# Fitting a nanobody to a Trm112 family protein

One target arginine stands out at this site, forming the starting interface's only salt bridge on a surface rich in leucine and proline. The target is a Trm112 family protein from Wenzhouxiangella sp. XN201, and the binder is a 124-residue nanobody.

Target sequence: MPDPLLDILVCPVSHEPLRPLEKRRLKALNQRIDSGDVQYVDHSDVTETARDALITRDDKVIYLVFDGIPVLLPDRGIGTTQFTDPL

Starting nanobody: QVQLVESGGGSVQAGGSLRLSCAASGSDDEFLLQAWFRQAPGKGREGVAVIFFKPYYADAVKGRFTISQDNAKNTLYLQMNSLKPEDTAMYYCAAVLEVSRPGSIFDPDLYDYWGQGTQVTVSS

All structures and changes in binding here are computed, not measured. Numbering runs sequentially along each chain and follows no antibody scheme. Each trial mutates the template, the best design so far. Residues belong to the binder unless marked as the target's.

## Trial 1

When L to I at position 32, P to S at position 102 and S to N at position 104 enter the starting design, predicted binding improves. In CDR1, L32 packs against target P20, while I32 also reaches target R19 and L54. In CDR3, residue 102 moves from target V10 to L9, and N104 hydrogen-bonds to target D7.

Elsewhere, V99 gains a backbone hydrogen bond with target L18, and G103 loses one with target D7. No mutation can be credited alone, and all three carry forward.

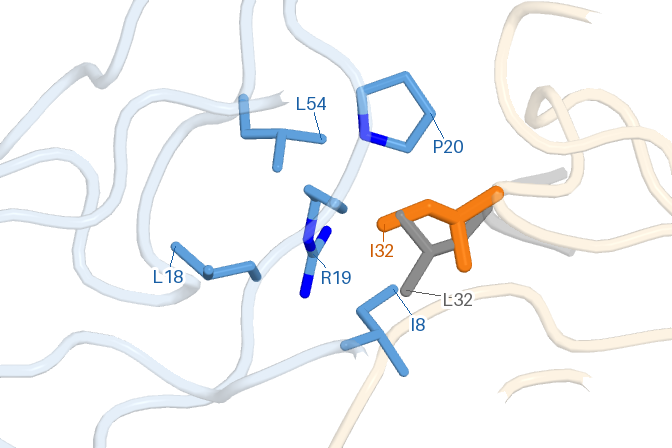
L to I at position 32, with the old side chain gray, the new one orange, and target R19, P20 and L54 blue. Each close-up shows one of several predicted models, with close polar atoms joined by dashes; a bond that most other predictions lack is treated as absent in the text.

## Trial 2

The variant with L to I at position 33 and F to R at position 53 has far lower predicted affinity than the template. Originally, L33 contacts target I8, and F53 in CDR2 lies against target D52, L54, V65 and G68. The variant cannot be placed reliably, but a charge plausibly suits this largely nonpolar patch poorly.

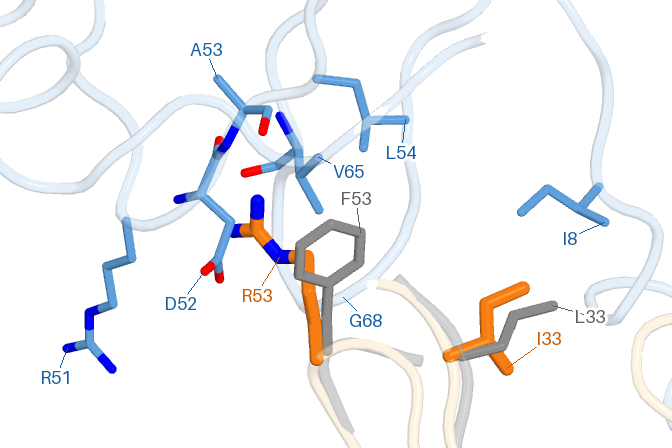
F to R at position 53 and L to I at position 33, overlaid on the template's pose near target I8, L54 and V65.

## Trial 3

Predicted affinity after F to L at position 53, Y to L at position 57 and N to R at position 104 is reduced. L53 trades target L54 for P70, R104 turns the hydrogen bond with target D7 into a salt bridge, and neither residue at 57 makes lasting contact. Losing the ring at 53 may outweigh the new charge pair.

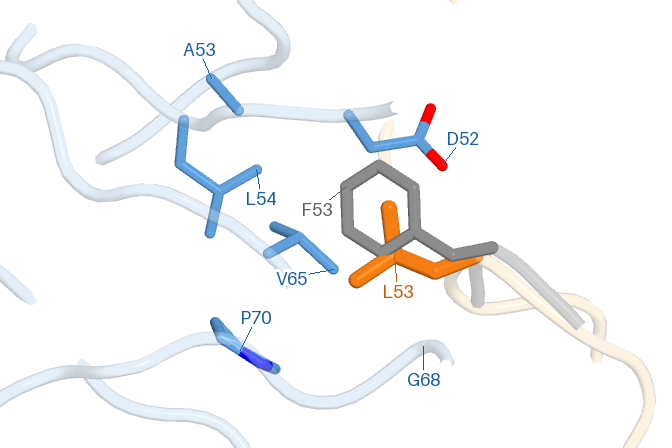
F to L at position 53, beside target L54, V65 and P70.

## Trial 4

With Y to R at position 56, modelled affinity rises. Y56 rests on target L6, whereas R56 lies against target L5 and hydrogen-bonds to the target backbone at L5 and G68. Arginine's reach and multiple donors probably let it bridge these separate loops. The mutation is kept.

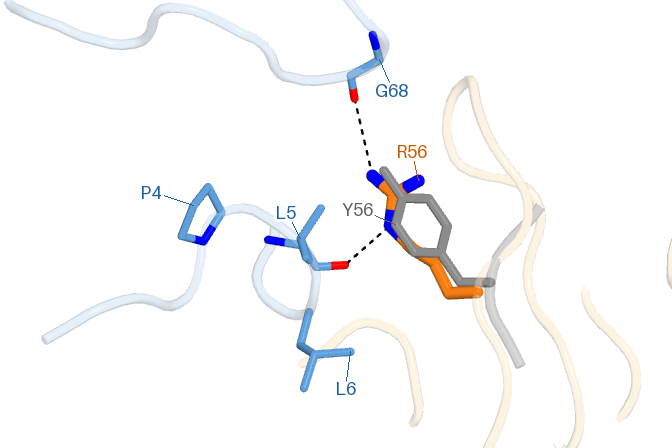
Y to R at position 56, near target L5, L6 and G68.

## Trial 5

The prediction for L to H at position 97 with V to I at position 99 is a gain in binding. Residue 97 only grazes the target, before and after. Like valine, I99 contacts target I8 and shares a backbone hydrogen bond with target L18. The contacts do not explain the gain, but both mutations join the template.

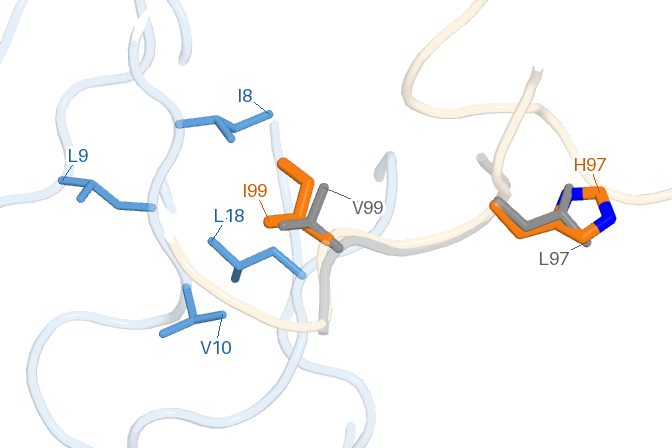
V to I at position 99 and L to H at position 97, with target I8 and L18.

## Trial 6

When I to F at position 32 and S to W at position 100 are introduced, predicted binding declines sharply. F32 loses target R19, while W100 settles against target R57, which serine only brushes. Hydrogen bonds from K54 to target D67 and from R56 to target L5 disappear, suggesting that the added bulk disturbs CDR2.

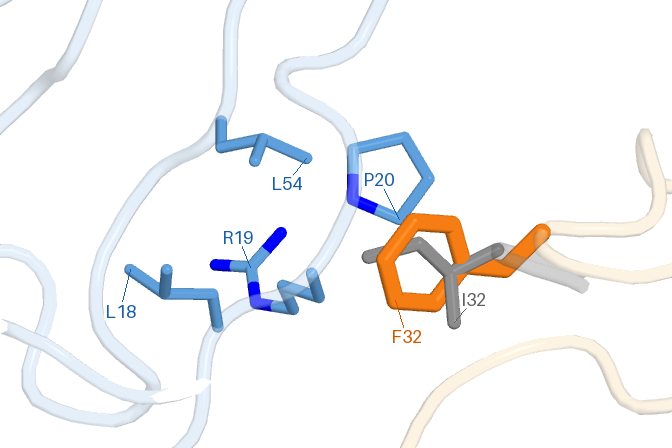
I to F at position 32, beside target R19, P20 and L54.

## Trial 7

Combining F to L at position 53, I to V at position 99 and N to Y at position 104 gives much lower expected affinity. L53 gains target P70 but gives up target D52 and L54. V99 preserves isoleucine's contacts, and Y104 leans on target L6. Leucine again seems a poor substitute for the ring, though its effect is not isolated.

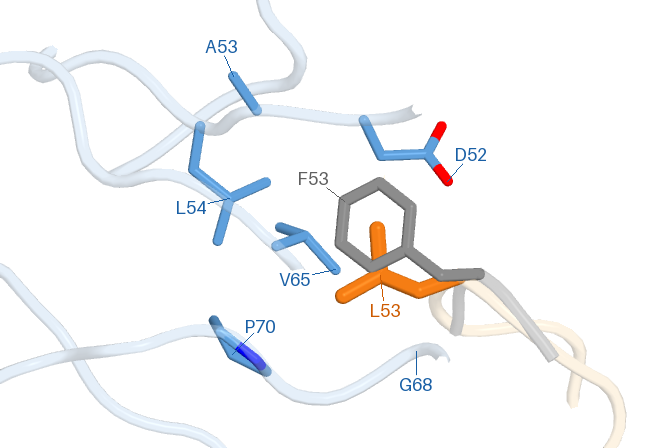
F to L at position 53, among target D52, L54 and P70.

## Trial 8

Computed affinity after F to V at position 53 and N to S at position 104 is greatly reduced. No dependable bound arrangement emerges. Since N104 only skims the target in this template, the likelier cause is that valine is too short to cover F53's patch.

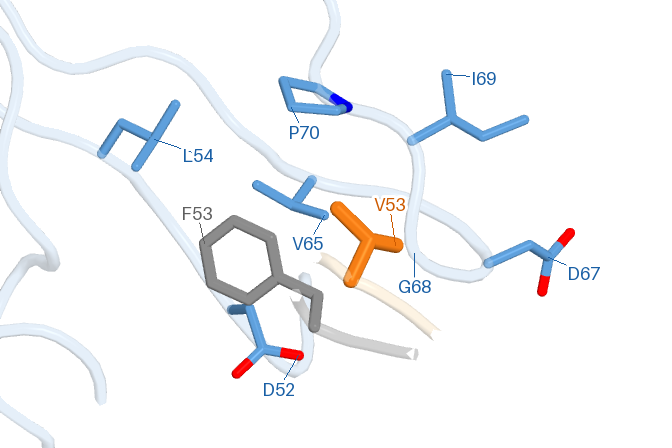
F to V at position 53, overlaid on the template's pose near target L54, V65 and G68.

## Trial 9

With E to Y at position 30, R to K at position 56 and S to N at position 100, predicted affinity falls steeply. Y30 retains target P20, and N100 meets target P17. In this template, R56 hydrogen-bonds to the target backbone at P4, L5 and G68, whereas K56 merely rests on target L6. Positive charge alone appears insufficient.

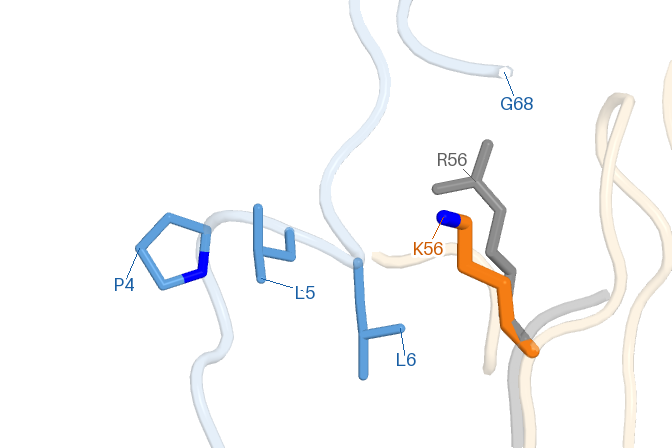
R to K at position 56, near target P4, L5, L6 and G68.

## Trial 10

The prediction for R to Y at position 56 is a loss of binding. Tyrosine returns to target L6, and arginine's bonds to the target backbone vanish. This single reversal mirrors trial 4 and supports the inference that those bonds matter.

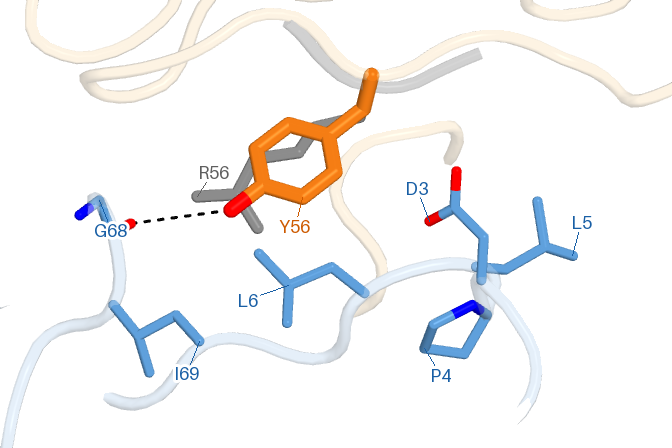
R to Y at position 56, near target P4, L5, L6 and G68.

## Trial 11

When I to P at position 32, F to Y at position 52 and F to R at position 106 are introduced, modelled binding declines greatly. P32 gives up nearly all of isoleucine's packing, while R106 stays on target L6. Y52 adds hydrogen bonds to the target backbone at L9 and L18, so new bonds need not mean a better design.

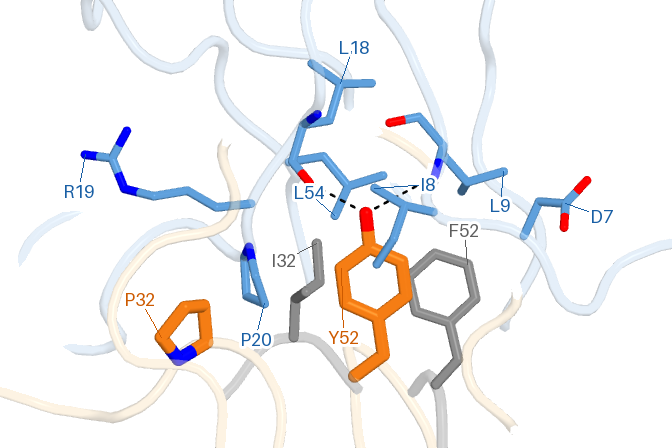
F to Y at position 52 and I to P at position 32, with target L9, L18 and P20.

## Trial 12

The variant with I to L at position 32, I to Y at position 99 and S to N at position 102 has far lower predicted affinity. L32 holds only target P20. Y99 bonds to the backbone of target L9 but loses the pairing with target L18, perhaps because its ring displaces the loop. N102 keeps serine's contacts.

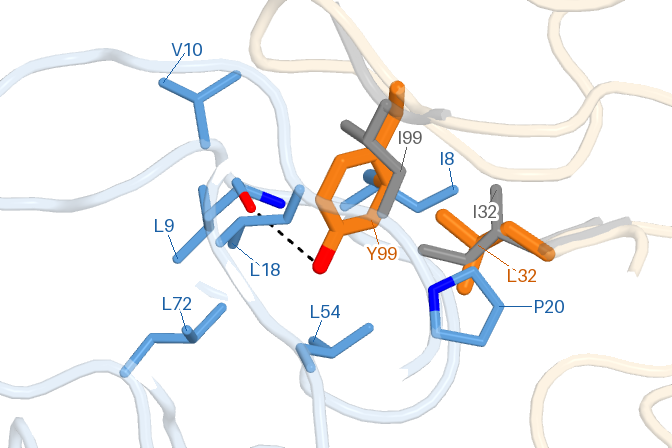
I to Y at position 99 and I to L at position 32, with target L9, L18 and P20.

## Trial 13

Expected affinity after S to N at position 100 and G to N at position 103 is much reduced. N100 finds no stable partner. N103 contacts target D7 in place of glycine's backbone bond with target I8, and the binder shifts on the target. There may be little room for a side chain at 103.

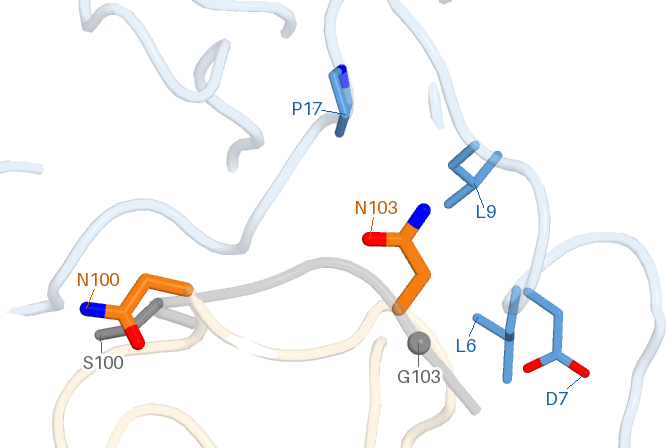
G to N at position 103 and S to N at position 100, with the old binder overlaid on the new pose near target D7 and P17.

## Trial 14

With F to Y at position 106, computed affinity falls. F106 sits against target L6, whereas Y106 loses that contact and only brushes target D3. The added hydroxyl probably fits this nonpolar spot poorly.

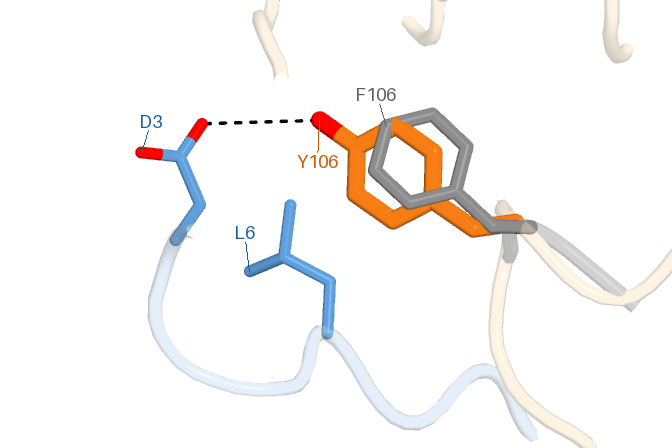
F to Y at position 106, near target D3 and L6.

## Trial 15

The prediction for I to P at position 32, F to V at position 53 and F to L at position 106 is a large loss. The variant has no reliable placement. Shrinking side chains that cover target P20, L54 and L6 plausibly removes too much nonpolar contact.

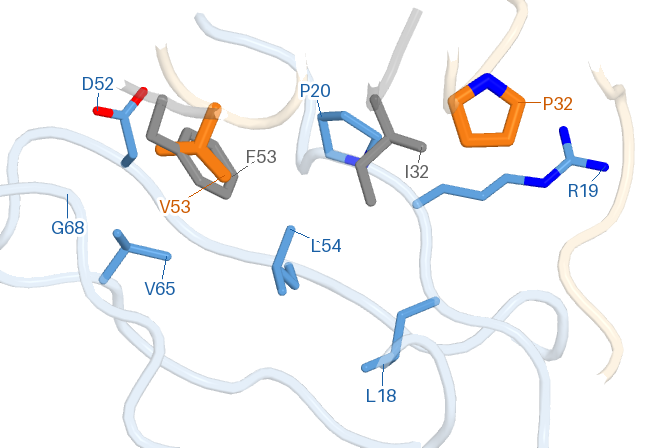
F to V at position 53 and I to P at position 32, with target P20, L54 and V65.

## Trial 16

When F to Y at position 31, E to I at position 98 and I to V at position 105 are introduced, predicted binding declines sharply. The new geometry is uncertain. In the template, F31 is peripheral, I105 holds target L6, and E98 forms the salt bridge with target R57. Losing that charge pair is a reasonable suspect.

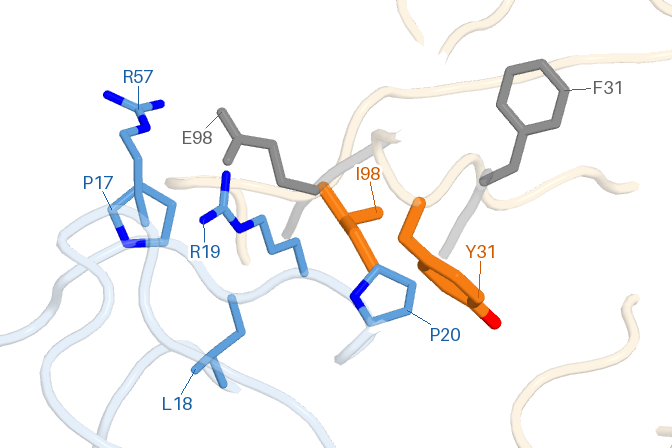
E to I at position 98 and F to Y at position 31, overlaid on the template's pose near target P20 and R57.

## Trial 17

Pairing I to L at position 32 with I to T at position 105 gives far lower modelled affinity. L32 loses target R19. T105 keeps its hold on target L6, adds a hydrogen bond there and reaches target I8. The cost may lie in poorer packing at 32 or in burying a polar group at 105.

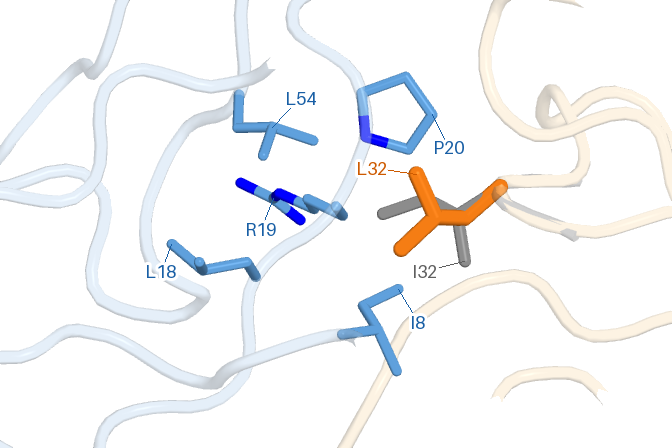
I to L at position 32, beside target R19, P20 and L54.

## Trial 18

Predicted affinity after G to D at position 103 and L to M at position 110 is greatly reduced. D103 loses the backbone bond with target I8, and M110 loses a faint contact with that residue. As in trial 13, replacing glycine seems the likelier cause.

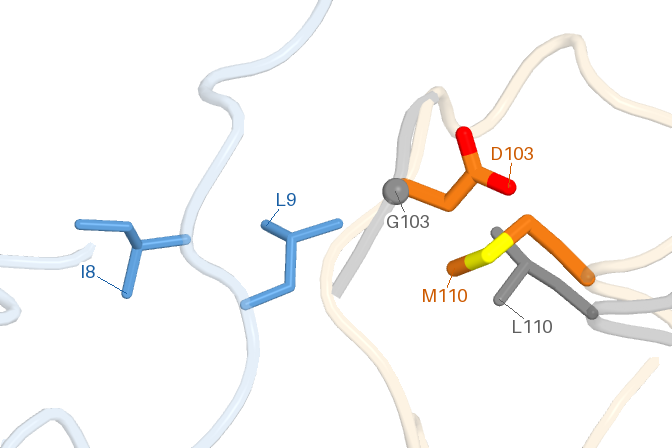
G to D at position 103 and L to M at position 110, with target I8 and L9.

## What this target wants

The best design is the template from trial 5, predicted to bind far better than the start. It carries I32, R56, H97, I99, S102 and N104.

Final nanobody: QVQLVESGGGSVQAGGSLRLSCAASGSDDEFILQAWFRQAPGKGREGVAVIFFKPRYADAVKGRFTISQDNAKNTLYLQMNSLKPEDTAMYYCAAVHEISRSGNIFDPDLYDYWGQGTQVTVSS

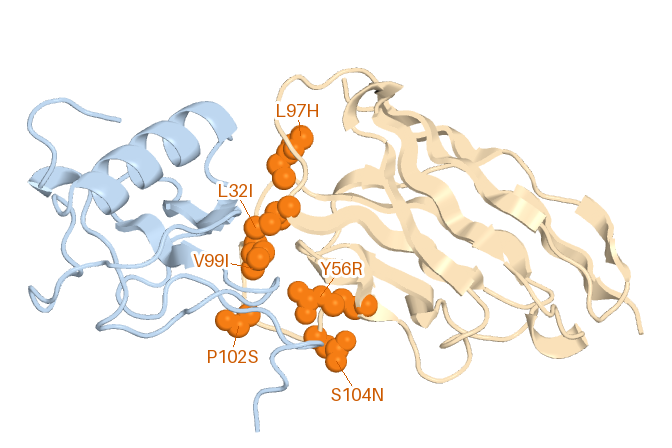
The final complex, with the target pale blue, the binder pale orange and the changed side chains as orange spheres.

The predictions most directly favor arginine at 56, bonding to the target backbone at P4, L5 and G68, and phenylalanine at 106, against target L6. Each outperforms tyrosine in a single mutation.

Combined mutations give less certain guidance. They favor isoleucine at 32 against target R19, P20 and L54, phenylalanine at 53 over target L54 and V65, and glutamate at 98 opposite target R57. They also favor a CDR3 that pairs with the target backbone, joining I99, G103 and I105 to target L18, I8 and L6 respectively.

The predictions argue against smaller or charged residues at 53, proline or an aromatic ring at 32, lysine at 56, tyrosine at 99, and replacing the glycine at 103.